Mutating a minibinder against a Bacillales acyl-CoA hydrolase

The target was an acyl-CoA hydrolase from Bacillales.

Target sequence: MEKKMSESYTVKTSNVLPPDTNNHQTLYGGRLMEYIDDVASIAARRHSRSKVVTASIDSVDFLEPINLGDVVILEAMVTHTGTSSMEVLVKISKEELEESGEVSLAAFSFLTFVALSDDKKPIKVPKLIPDNDRLKWLDETGEERSEHRRHRRDRSKALREFFANDLLD

Starting binder sequence: SEEEIQAIIKRIEQLLELAINMFEEITENDELTDEDREDMFKEMIDILDSIIDNFEELIELLN

All structures and outcomes here were computed, and none was measured experimentally.

The first variant was R11E/S50D. Binder Arg11 had rested on target Thr54 and hydrogen-bonded to its backbone, while binder Ser50 bonded to the backbone of target Ala55. Predicted affinity was far lower than for the starting design, which remained the running best. Both bonds disappeared, and although Asp50 formed a salt bridge with target Arg153, three other binder residues lost contacts with that arginine. Carboxylates probably suited this target strand poorly, since they cannot donate hydrogen bonds to its carbonyls.

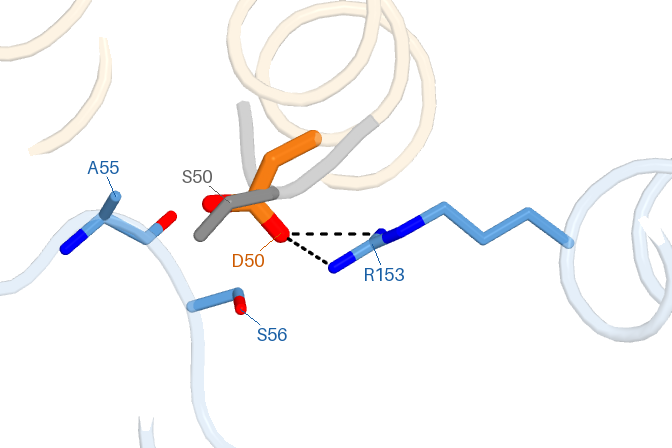
S50D near target Ala55, Ser56 and Arg153, with the old side chain gray, the new one orange and target residues blue. Throughout, dashed lines are the polar contacts of just the one model drawn; the discussion ignores those that don't recur across predictions.

In E25G/E43L/E56N, binder Glu25 had lain against target Pro122, Glu43 had hydrogen-bonded along target Thr83, Ser84 and Ser85, and Glu56 had paired with target Arg153 and Arg160. The variant brought neither gain nor loss in predicted binding and was set aside. Gly25 and Asn56 offered little contact, but Leu43 settled against target Ser85 and Val114, so nonpolar packing may have offset the lost polar interactions.

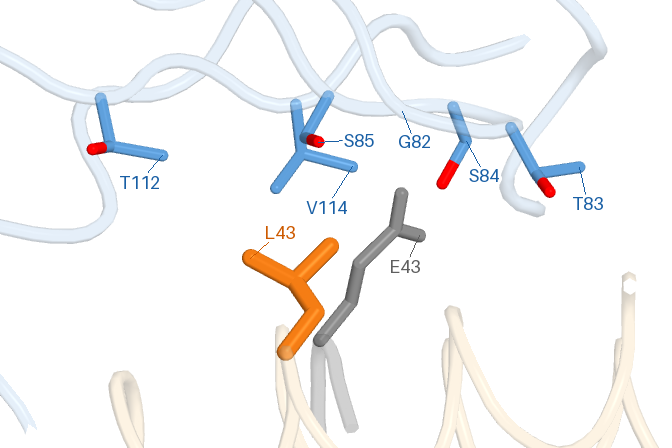
E43L with target Thr83, Ser84, Ser85 and Val114.

E17V/M22I replaced a glutamate paired with target Lys120 and a methionine touching target Val114 and Pro122. In silico, the mutations lowered affinity, and neither was kept. Binder Val17 made no lasting contact, and Ile22 reached only target Pro122. Either the missing salt bridge or the shorter reach of a branched side chain could have been responsible.

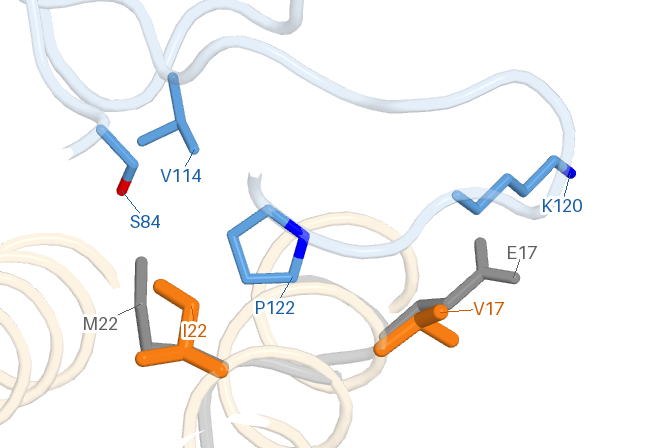
M22I and E17V with target Val114, Lys120 and Pro122.

M22Y/D36E changed the same methionine along with binder Asp36, which had touched target Thr83 and formed a salt bridge with target Lys124. Predicted affinity was higher, and this became the running best. Tyr22 retained both of the methionine's partners, while Glu36 kept the aspartate's contacts and also lay along the lysine. A broad ring and an extra methylene plausibly filled the site better, though their contributions were not separated.

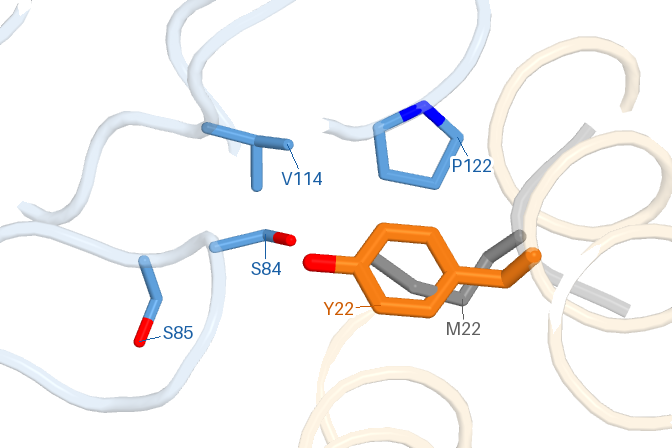
M22Y with target Ser84, Val114 and Pro122.

R11W/D49Y altered binder Arg11, now bonded to the backbone of target Thr54 and Ala55, and binder Asp49, whose backbone bonded to target Arg153. The variant was predicted to bind no better and no worse, and was not adopted. Trp11 held the bond to target Thr54 and reached target Ile57, while Tyr49 leaned on target Arg153. Added packing seemed to balance the hydrogen bonds given up.

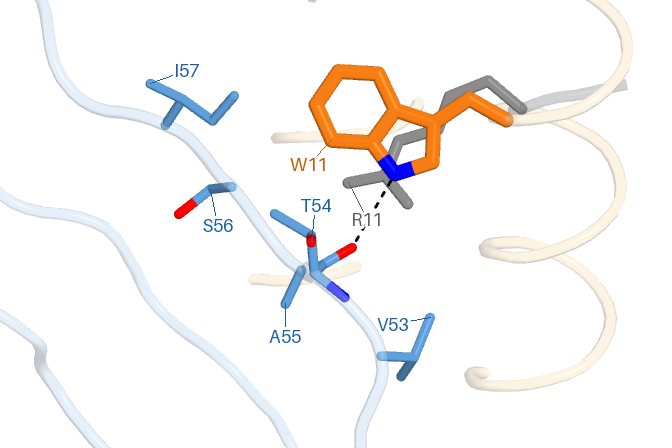
R11W beside the target strand from Val53 to Ile57.

D49Y/S50T combined that replacement of Asp49 with a change to the serine bonded to target Ala55. In silico, affinity was essentially unaltered, so the running best stood. Binder Tyr49 again met target Arg153, but Thr50 only grazed target Ala55 and Ser56. Either the serine's bond was worth little or the tyrosine made up for it.

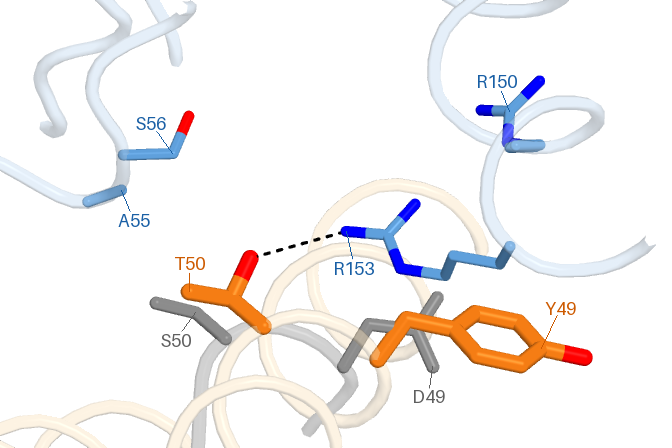
S50T and D49Y with target Ala55, Ser56, Arg150 and Arg153.

In L15F/D39E/E43N, binder Leu15 had touched target Ala55, Asp39 had bonded to target Thr83, and Glu43 had engaged the target backbone from Thr83 to Ser85. Computed affinity fell far below the running best, and the variant was discarded. Phe15 and Glu39 kept their partners, but Asn43 turned to target Arg150, and binder Arg11 and Ser50 each lost a bond to the target strand. Asparagine apparently supplied neither glutamate's network nor leucine's packing, and the bulky phenylalanine may have disturbed the strand contacts.

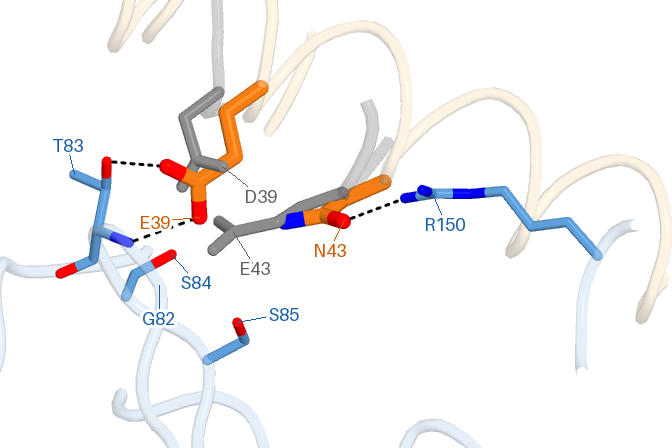
E43N and D39E with target Thr83, Ser84, Ser85 and Arg150.

E25D/L32Y shortened the glutamate lying on target Pro122 and enlarged a binder loop leucine that only brushed target Lys124. The variant was dropped, being predicted to bind worse. Asp25 still touched the proline and Tyr32 now rested against the lysine, so the contacts did not explain the decline.

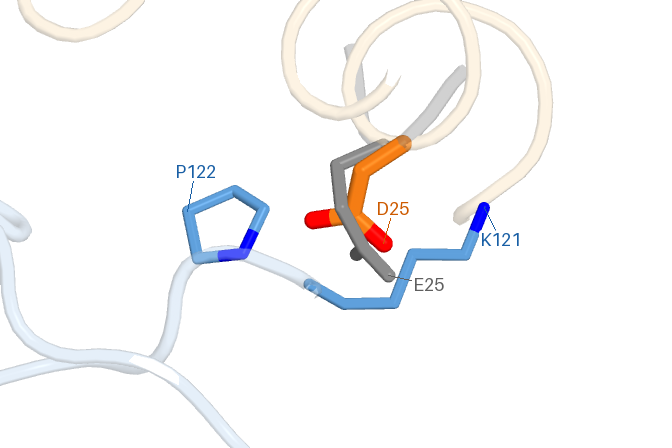
E25D with target Lys121 and Pro122.

Y22M/I52A restored methionine where binder Tyr22 covered target Val114 and Pro122, and trimmed the isoleucine lying against target Arg153. In silico, this reduced affinity, and the running best was retained. Met22 touched only the proline, and Ala52 had no stable partner. With Glu36 still present in the binder, the result was consistent with a useful role for the tyrosine ring, although the alanine could have shared the blame.

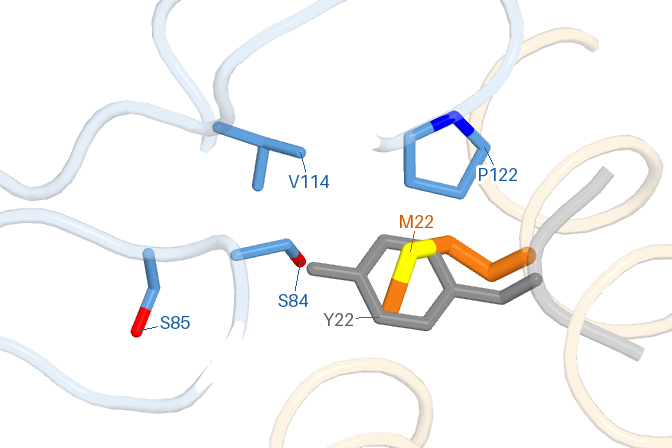
Y22M with target Ser85, Val114 and Pro122.

L15F/L18A/I52V changed three nonpolar binder residues: Leu15 on target Ala55, Leu18 on target Val53 and Val114, and Ile52 on target Arg153. Modelled affinity was far lower than the running best, and none was carried forward. Phe15 spread across target Val53 to Ala55, but Ala18 lost contact and Val52 merely skimmed target Arg160. Uncovering the two target valines was probably costly. As in the earlier Phe15 variant, binder Arg11 also lost its bond to target Thr54.

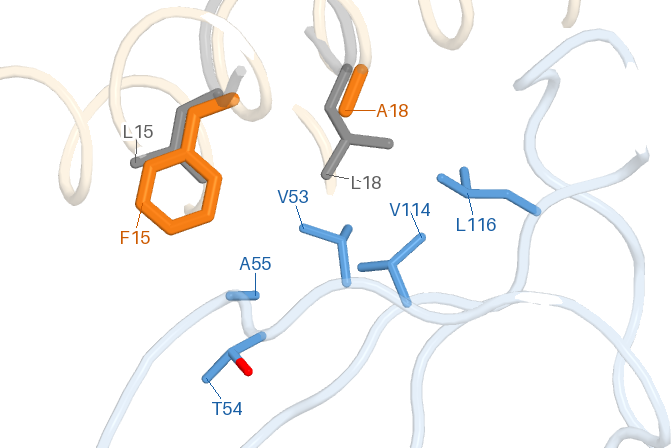
L15F and L18A with target Val53, Thr54, Ala55 and Val114.

In R11S/M40Y/I52Q, binder Arg11 had bonded to target Thr54 and Ala55, Met40 had touched target Thr83 and Pro122, and Ile52 had met target Arg153. The variant showed no real predicted gain or loss and was left behind. Ser11 lost contact, while Gln52 stayed on the target arginine. Tyr40 preserved the methionine's packing and added hydrogen bonds to target Ser84 and the Pro122 backbone, perhaps compensating for bonds lost by binder positions 11, 39 and 43.

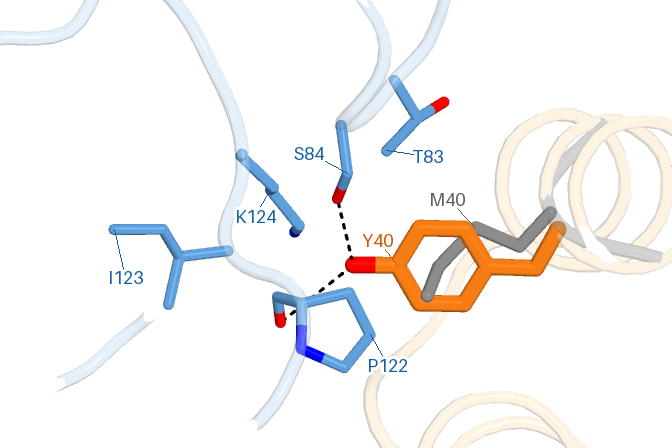
M40Y with target Thr83, Ser84 and Pro122.

R11T/E25W replaced the same strand-binding arginine and the glutamate on target Pro122. In silico, affinity declined, and the pair was rejected. Binder Trp25 covered target Lys121 and Pro122 and bonded to the proline's backbone, whereas Thr11 made no persistent contact. The new tryptophan contacts apparently could not repay the loss at the strand.

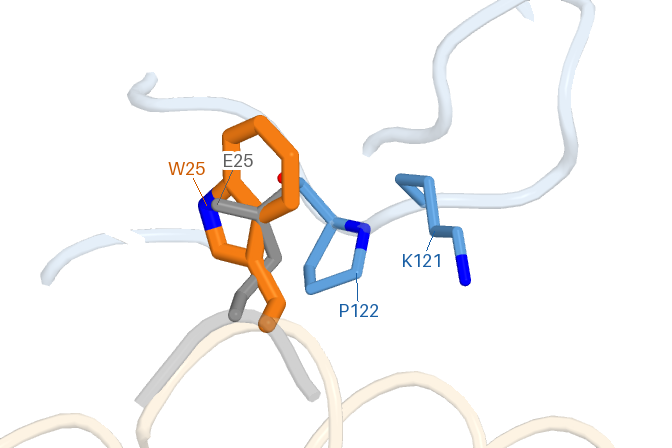
E25W with target Lys121 and Pro122.

D49Y/I52Q changed two binder residues that met target Arg153, Asp49 through its backbone and Ile52 through packing. Predicted affinity rose, making this the running best. Tyr49 lay against the arginine, while Gln52 only brushed target Lys157. Aromatic rings pack well on arginine, but D49Y had brought no net gain with other partners, and neither had I52Q. The benefit may have depended on the combination, perhaps because glutamine left the arginine freer to meet the ring.

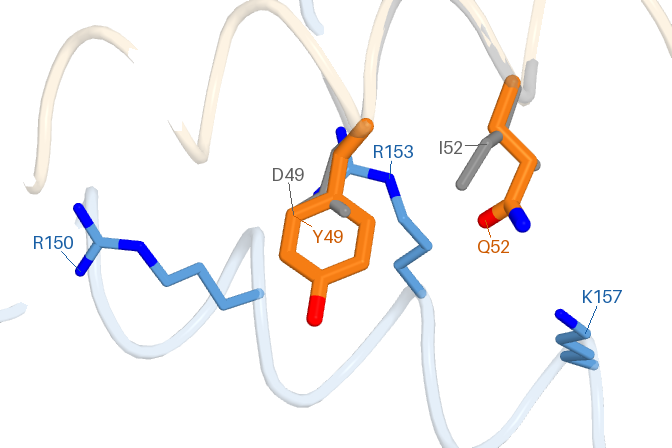
D49Y and I52Q with target Arg150, Arg153 and Lys157.

In Y22W/E43R/E56D, binder Tyr22 had covered target Val114 and Pro122, Glu43 had bonded along target Thr83 to Ser85, and Glu56 had paired with target Arg160. The variant was dropped, with far worse predicted binding. It could not be placed reliably on the target, so no new contacts could be read. A long cation in a site that had held a carboxylate near target Arg150 was one plausible cause, and crowding by tryptophan another.

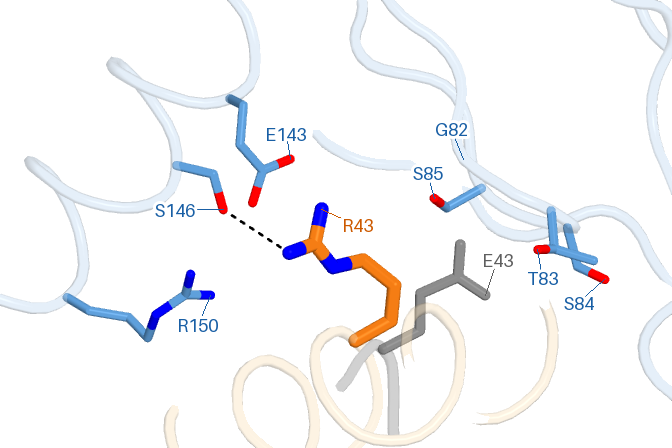
E43R with target Thr83, Ser84, Ser85 and Arg150.

Q6M/R11W/N63Q changed binder Gln6 and Asn63, neither in regular contact with the target, and Arg11, still bonded to target Thr54 and Ala55. In silico, affinity improved, and all three mutations entered the running best. Met6 and Gln63 remained without partners, while Trp11 bonded to the backbone of target Thr54 and lay across target Thr54, Ser56 and Ile57. The indole, offering both a donor and a broad face, was the likeliest contributor, though it was never tested alone and R11W/D49Y had been neutral.

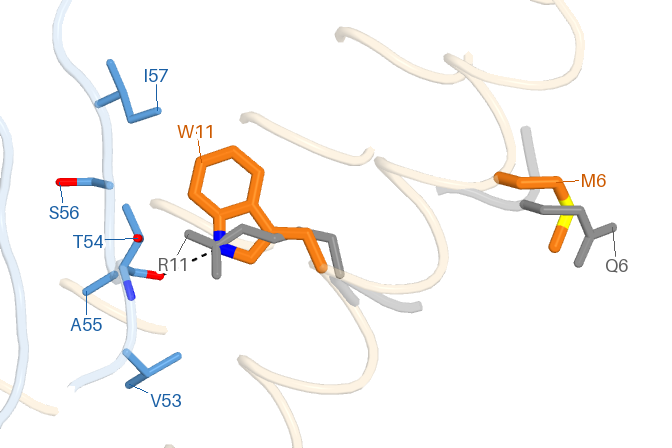
R11W and Q6M with target Thr54, Ser56 and Ile57.

Y22N/E36D/Y49V shrank three binder side chains: Tyr22 on target Val114 and Pro122, Glu36 on target Thr83 and Lys124, and Tyr49 on target Arg150 and Arg153. Expected affinity was far lower than the running best, which stayed in place. Asn22 lost the valine, Asp36 kept its salt bridge but no longer lay along the lysine, and Val49 lost target Arg153. Reduced packing at three sites probably added up.

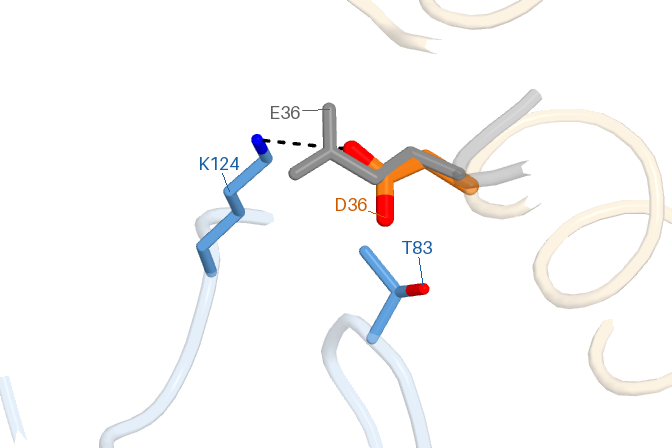
E36D with target Thr83 and Lys124.

The best design overall carried Q6M/R11W/M22Y/D36E/D49Y/I52Q/N63Q. It had a confidently modelled interface and was predicted to bind far better than the start.

Final binder sequence: SEEEIMAIIKWIEQLLELAINYFEEITENDELTDEEREDMFKEMIDILYSIQDNFEELIELLQ

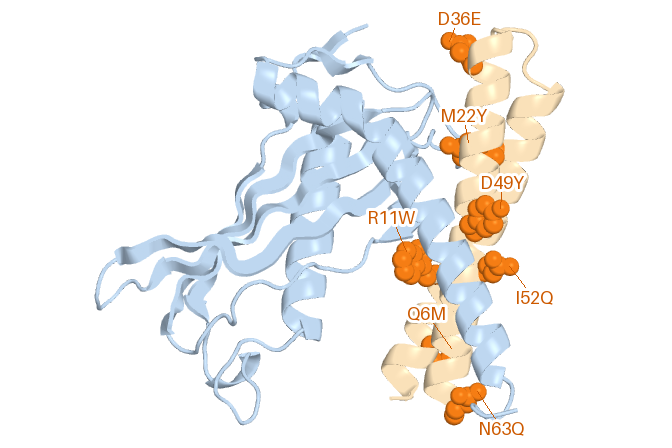
The final complex, with the target pale blue, the binder pale orange and side chains that differ from the start as orange spheres.

On the binder's first helix, the predictions favored tryptophan at 11 along the target strand around Thr54, leucines at 15 and 18 over target Ala55, Val53 and Val114, and tyrosine at 22 spanning target Val114 and Pro122. Binder glutamates at 17 and 24 complemented target Lys120 and Lys121.

On the second helix, they favored glutamate at 36 against target Lys124, Asp39 and Glu43 bonding to the target's Thr83 to Ser85 segment, and a small hydroxyl side chain at 50. Target Arg150 and Arg153 were best served by binder Tyr49, accompanied by Gln52 and flanked by Asp46 and Asp53. Leucine at 43 and tyrosine at 40 were tolerated in the combinations tried.

The predictions argued against acids at binder positions 11 and 50 together, phenylalanine at 15, asparagine or arginine at 43, and smaller side chains at 18, 22, 36 and 49. Each of these warnings came from variants with several mutations, so the blame on any single residue remained an inference.